# Shaping a minibinder against TsaE

The target is the tRNA threonylcarbamoyladenosine biosynthesis protein TsaE from Clostridia.

Target sequence: MMITVASPEEMEKLGGRIAAMLKPGDCVFLMGDLGVGKSVLARAIARALGVEGAMPSPSFTLMIPHSGRIPVNHFDLYRLEEYGEFLAAGLDESIADDAVSLIEWPEIMEDKPVPRIEVRIERTQNENMRAVNIEFYGMEESERAHFGN

Starting minibinder: NADDGPYLIFGGPMKDEEEKKEAKEHYRELLELFDYSDEDKDLIAEALVEKFDSPKRKVYKIDNKEEQKKLLDELLEKKKKQ

This is the structural model for those sequences.
């Protein structure tokens, strides 16, 4: 599914739409180049799940847990070079059944969680616009149809 | 809120001043989760860059938020003795 996003406000609305589909144990993969908007979308999703206060980028901490209406574990795997480092850090244990996992830079992941939503954000010819591709894994068709509205 | 941990910090070589500046900015953001003054956050962030700029890549595990706070307080105290 492809969506065009033209502003930070539209990215926040998209975050709310994604969050409405999420349940404890669900995962969101956030993909795209540096500076494309992955962290903006991650924060928007977390806010909609009831996270309050600061949401720093977990670039040097790899994962930051947040309390919310649904707990959120926010990962950034940019600095990891391979899946073995992810496992050695114990990060697989932080993909918890009682939380939503938001994972920036998930490309090193070999055992991909299910259910999950994969979100890829790309720049367009218009520098203010993003093309957002959304794919659903292990989710029911009725849930996906509601997202399209 | 229960502070469940684990809290991780990535350590490794920082090749230049731009990489150190980026790390400091991320640590300053992390410190927004804590109740330090802006001046103290800057000192702690600088100390974190110094501590985790190392020749070997390693992920450091801090068991809980209480232990994380203790580390940050110790780093702050060392910087204030300068």
């Amino acid at each position: 599914m492809m969506i065009t996003v033209a502003s930070p406000e539209e990215m926040e609305k998209l975050g709310g739409r994604i969050a409405a589909m999420l349940k404890p144990g669900d995962c969101v993969f956030l993909m795209g180049d540096l500076g494309v908007g992955k962290s903006v979308l991650a924060r928007a999703i977390a806010r909609a799940l009831g996270v309050e206060g600061a949401m720093p980028s977990p670039s040097f901490t790899l994962m930051i847990p947040h309390s919310g209406r649904i707990p959120v574990n926010h990962f950034d795997l940019y600095r990891l070079e391979e899946y073995g480092e992810f496992l050695a850090a114990g990060l697989d244990e932080s993909i918890a059944d009682d939380a939503v996992s938001l994972i920036e830079w998930p490309e090193i992941m070999e055992d991909k969680p299910v259910p999950r939503i994969e979100v890829r954000i790309e720049r367009t010819q218009n520098e203010n616009m993003r093309a957002v591709n959304i794919e659903f894994y292990g989710m029911e068709e009725s849930e996906r149809a509601h997202f399209g509205n | 809120n229960a502070d469940d941990g684990p809290y991780l910090i990535f350590g490794g070589p920082m090749k230049d001043e731009e990489e150190k500046k980026e790390a400091k900015e991320h640590y300053r953001e992390l410190l927004e989760l804590f109740d330090y003054s802006d001046e103290d956050k800057d000192l702690i962030a600088e100390a974190l860059v110094e501590k985790f700029d190392s020749p070997k890549r390693k992920v450091y595990k801090i068991d809980n938020k209480e232990e994380q706070k203790k580390l940050l307080d110790e780093l702050l105290e060392k910087k204030k003795k300068q």

All structures and effects on binding described here come from calculation rather than experiment.

## The first strand and its surroundings

Variant 1 makes the substitutions L8Y and F10L in the binder's first strand, and it outperforms the starting design in silico. L8 rests only against target L91, whereas Y8 also reaches target L62 and M63 and hydrogen-bonds to target S94 and the G90 backbone. L10 preserves what F10 provides: a backbone hydrogen bond to target F60 and packing against target L62 and R79. Elsewhere, binder M14 meets target F60 and binder K61 pairs with target E93, while binder E29 loses its contacts. The substitutions cannot be credited separately, and both pass into the running best.

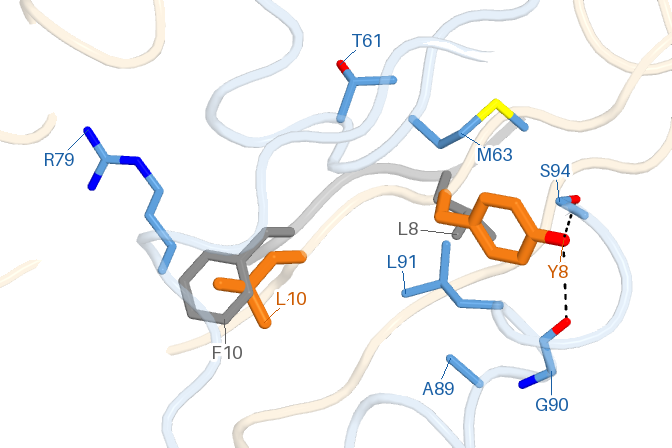
L8Y and F10L near target T61, M63, R79 and A89 to L91, with old side chains gray, new ones orange and target residues blue. Here and below, any dashes link polar atoms that lie close in one sampled model; the discussion ignores those that don't recur across predictions.

Variant 2, Y8N, is strongly disfavored by the calculation relative to this running best. Asparagine can form hydrogen bonds, but it only grazes the target around L62 and L91, probably because it is too short and polar to replace the ring.

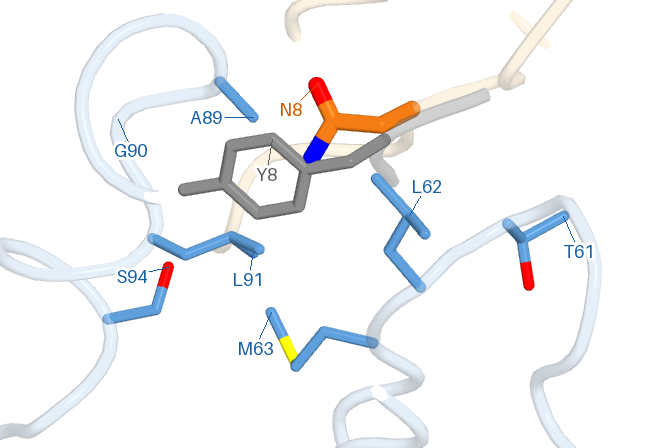
Y8N beside target L62, M63, L91 and S94.

Variant 3 tries Y8V, which is predicted to be very harmful. Valine packs against target L62 and L91 and makes a backbone hydrogen bond to the former, but gives up target M63, G90 and S94. Hydrophobic character alone appears insufficient here.

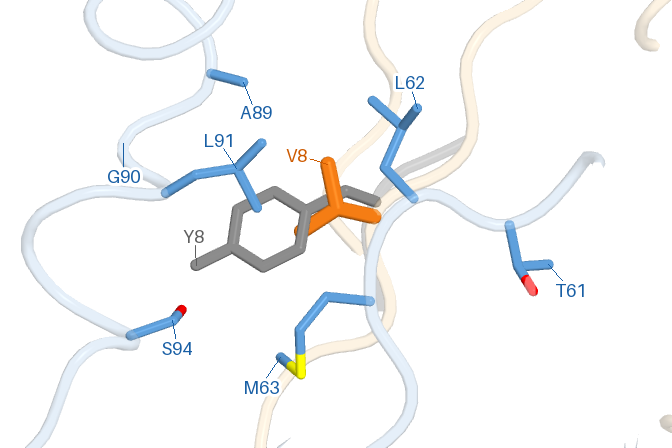
Y8V with target L62, M63, G90, L91 and S94.

Variant 4 combines Y8G, H26S and R57S and underperforms badly in silico. The substitutions remove the tyrosine ring, a histidine lying against target S59 and F60, and an arginine paired with target E81 and E85. No reliable bound arrangement emerges, and the loss cannot be divided among them.

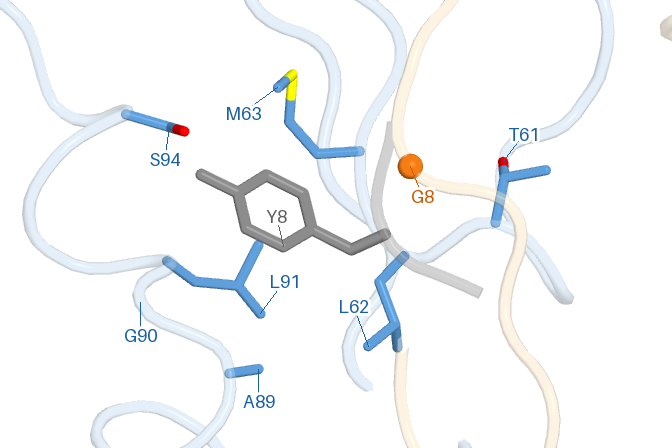
The Y8G site amid target L62, M63, L91 and S94.

In variant 5, Y7A is predicted to be harmful. Y7 lies against target P65, whereas alanine finds no lasting partner, and binder L10 and M14 also lose some packing. Aromatic rings often stack well on proline, which may explain the preference.

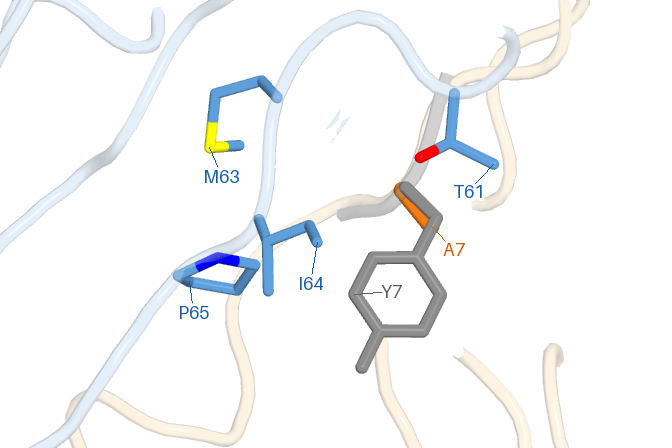
Y7A near target T61, M63, I64 and P65.

## Around target F60, R79 and L91

Variant 6 places R57G in a binder loop, and the calculation strongly disfavors it. R57 forms salt bridges with target E81 and E85 and a hydrogen bond to the target R79 backbone. Glycine keeps none of these. With no other contacts lost, this polar network is the likely reason, although glycine may also loosen the loop.

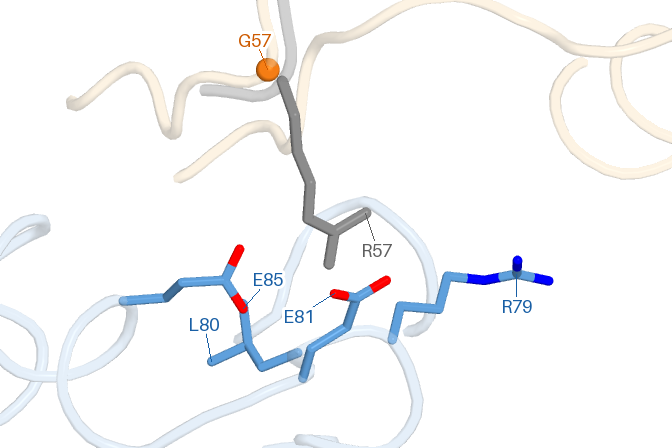
R57G beside target R79, L80, E81 and E85.

Variant 7, E22D in the binder's first helix, is predicted to be harmless but brings no gain and is not kept. The shorter acid loses the salt bridge to target R79, suggesting that this pairing is dispensable, perhaps because binder E19 engages the same arginine.

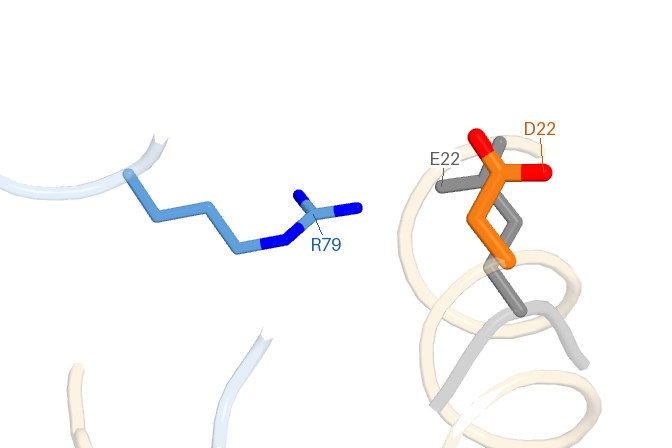
E22D opposite target R79.

With Y8I, variant 8 underperforms the running best by a wide margin in silico. Of the tyrosine's partners, isoleucine retains only target L91, and new packing between binder I9 and target T61 does not compensate. Taken with asparagine and valine, this suggests that the site rewards a long aromatic side chain with a polar tip.

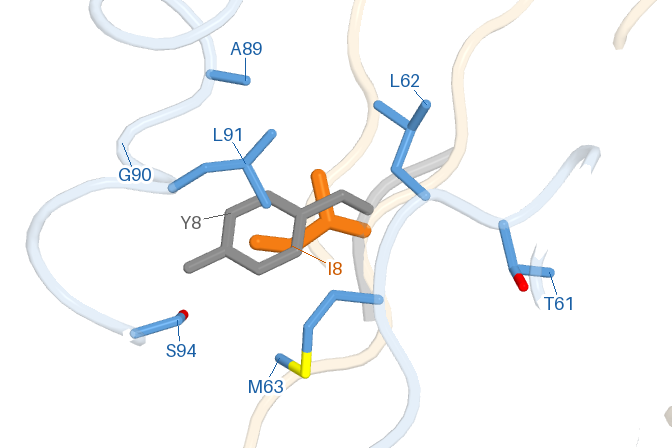
Y8I among target L62, M63, L91 and S94.

Variant 9 introduces N1F, E19R and Y27D, a combination predicted to be very harmful. The binder cannot be placed with confidence, so any explanation rests on the old contacts. N1 hardly reaches the target, but E19R puts a positive charge where an acid pairs with target R79, and Y27D replaces a ring against target F60 with a charge. Either could contribute.

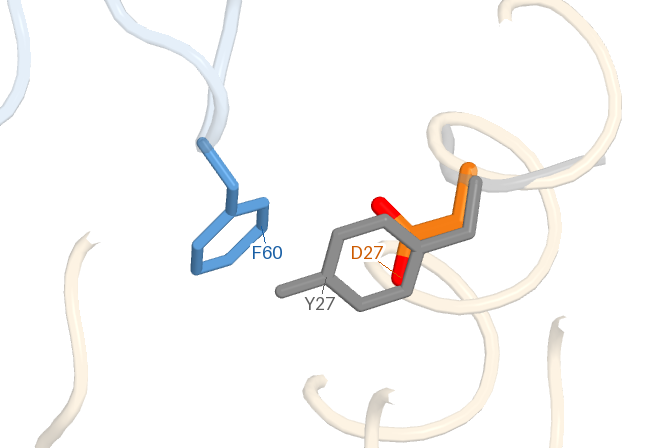
Y27D beside target F60, with the variant laid onto the earlier design's pose.

Variant 10 carries E19Q alone and performs about as well as the running best in silico. Glutamine loses the salt bridge to target R79, so either binder E19 or E22 can apparently give up that pairing while the other acid remains. The substitution is not adopted.

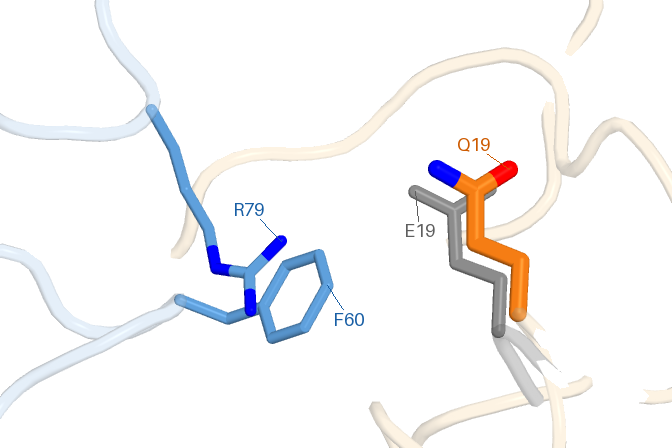
E19Q near target F60 and R79.

## The binder's loops and first helix

Variant 11, with D3R, Y27Q and R57K, is disfavored by the calculation. R3 trades a hydrogen bond to target S67 for wider packing and a salt bridge to target D98. Q27, however, only brushes target F60, and K57 keeps target E85 and the R79 backbone but loses target E81. The gains near the binder's N-terminus seem not to offset these losses.

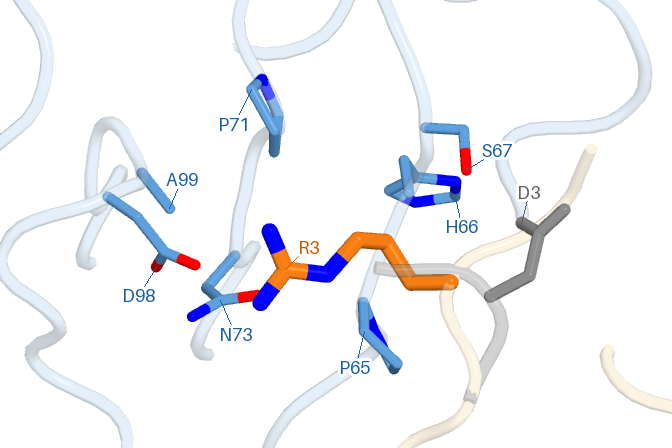
D3R with target P65, H66, S67, P71 and D98.

R57I, the sole substitution in variant 12, is predicted to be very harmful. Isoleucine scarcely reaches target E85 and cannot replace the arginine's polar bonds, and binder Y8 also loses its packing against target L62. Nonpolar bulk appears to suit this acidic patch poorly.

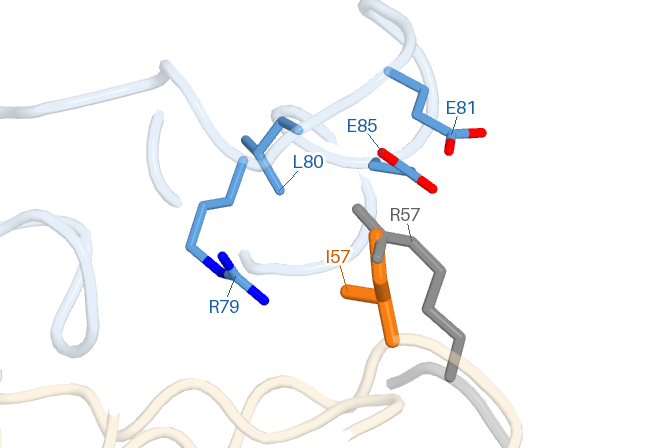
R57I facing target R79, L80, E81 and E85.

Variant 13 makes the loop substitution M14W, which the calculation neither favors nor disfavors. Tryptophan rests on target F60 just as methionine does. Added contacts from binder A2, L10 and E29 bring no clear advantage, and M14 stays.

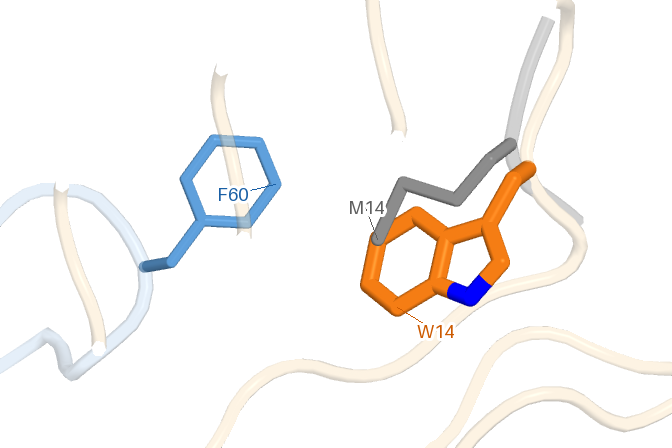
M14W next to target F60.

Variant 14 joins Y27Q, L33K and R57E and greatly underperforms in silico. No dependable model of the complex results. E57 would plausibly be repelled by target E81 and E85, but the other substitutions also alter side chains that cover target F60, A54 and P56, so the cause is not isolated.

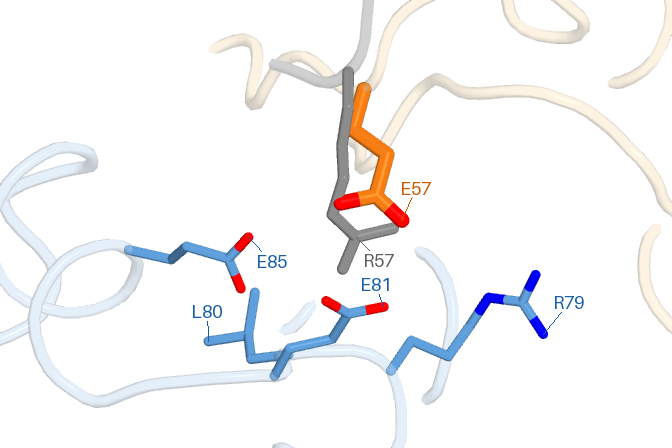
R57E with target R79, L80, E81 and E85.

In variant 15, L33I is predicted to be harmful. Leucine packs against target A54 and P56, whereas its isomer holds no stable contact, even though binder E29 and L30 now touch target P56. Branching closer to the backbone probably leaves isoleucine the wrong shape to reach this patch.

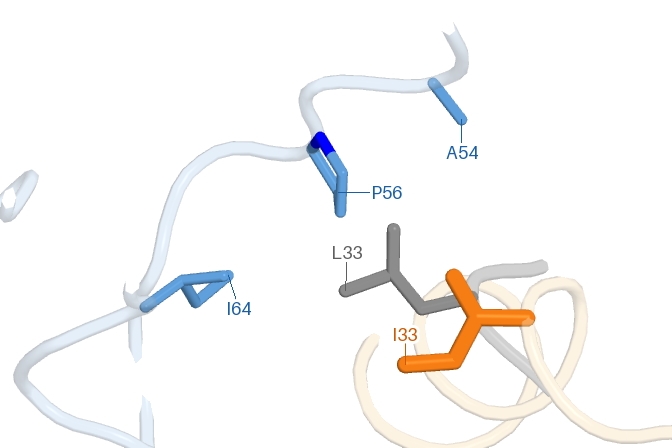
L33I near target A54, P56 and I64.

Variant 16 pairs A2Q with R57N and is disfavored by the calculation. Q2 loses the alanine's contact with target P71, binder D3 loses its hydrogen bond to target S67, and N57 merely skims target E81 and E85. The contacts do not explain why the penalty is milder than for R57G or R57I.

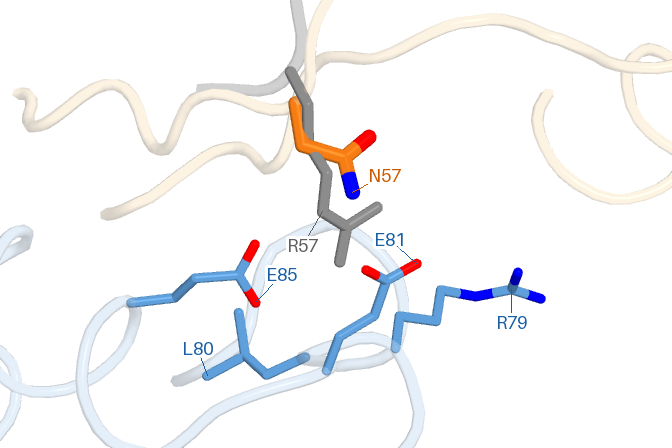
R57N alongside target R79, L80, E81 and E85.

## The strands and the target's S57 to T61 loop

Variant 17, Y7F, is predicted to be helpful. Phenylalanine keeps the packing against target P65 and adds target T61. Read alongside Y7A, this suggests that the ring is the useful part at position 7 and that the site prefers it without a hydroxyl. F7 joins the running best.

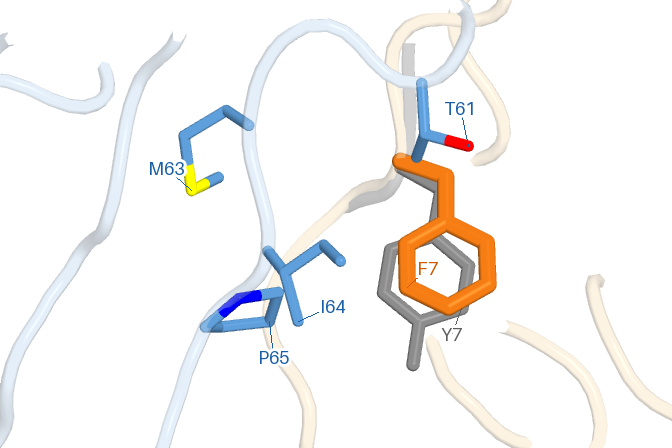
Y7F beside target T61, M63, I64 and P65.

Variant 18 applies Y8N, I9T and E22G to this design and is strongly disfavored by the calculation. It yields no trustworthy bound structure. Y8N is very damaging alone and could account for the result, although threonine changes a strand residue near target F60 and T61, and glycine removes a partner of target R79 and may weaken the helix.

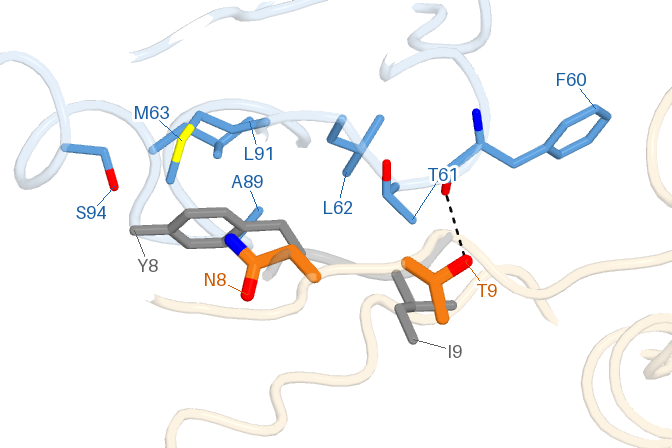
Y8N and I9T near target F60, T61, L62, M63 and L91.

Variant 19 combines H26E, V59I and Q68L and outperforms the running best in silico. H26 hydrogen-bonds to target S57, P58 and T61, whereas E26 bonds to the target's S59 side chain and S59 and F60 backbone. A carboxylate is well suited to such hydroxyl and amide donors. I59 retains the valine's packing against target L62 and A89 and extends to target E85, while position 68 makes no lasting contact before or after. Binder E19 and E29 gain contacts as F7 and Y8 shed some. All three substitutions are carried forward, with their individual shares unresolved.

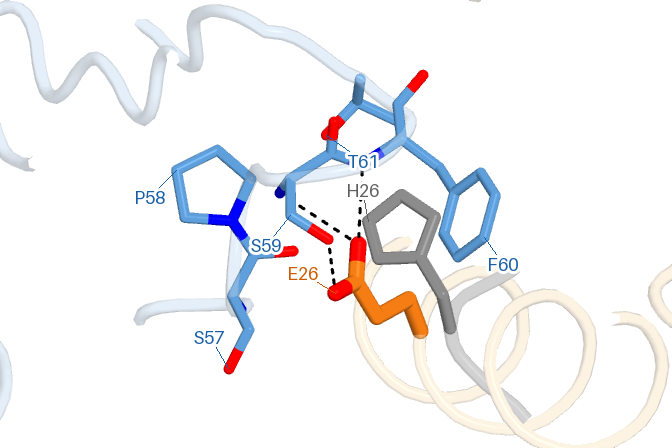
H26E with target S57, P58, S59, F60 and T61.

## The interface as a whole

Variant 19 is the overall best, and the calculation strongly favors it over the start. It carries Y7F, L8Y, F10L, H26E, V59I and Q68L.

Final minibinder: NADDGPFYILGGPMKDEEEKKEAKEEYRELLELFDYSDEDKDLIAEALVEKFDSPKRKIYKIDNKEELKKLLDELLEKKKKQ

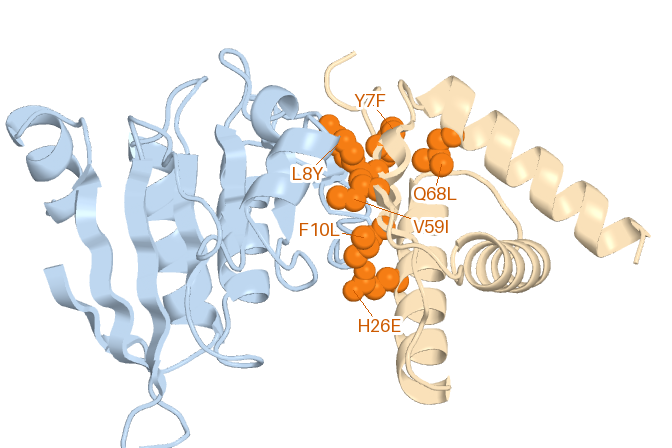
The final complex, with the target pale blue, the binder pale orange and side chains that differ from the start as orange spheres.

The predictions favor a binder anchored by Y8 and R57. Tyrosine covers target L62, M63 and L91 while hydrogen-bonding to target S94, and arginine spans target E81, E85 and the R79 backbone. Supporting these, they favor phenylalanine at binder position 7 against target P65 and leucine at position 33 against target P56. Binder L10, with its backbone bond to target F60, the acid E26 at the target's S59 loop and the hydrophobic I59 all belong to favored combinations, although none is tested alone.

Binder positions 14, 19 and 22 each tolerate the single substitution tried there. The predictions argue against small or aliphatic residues at position 8, replacing R57, removing the ring at position 7 and using isoleucine at position 33. Polar replacements for binder Y27 also merit caution, though they are tested only alongside other substitutions.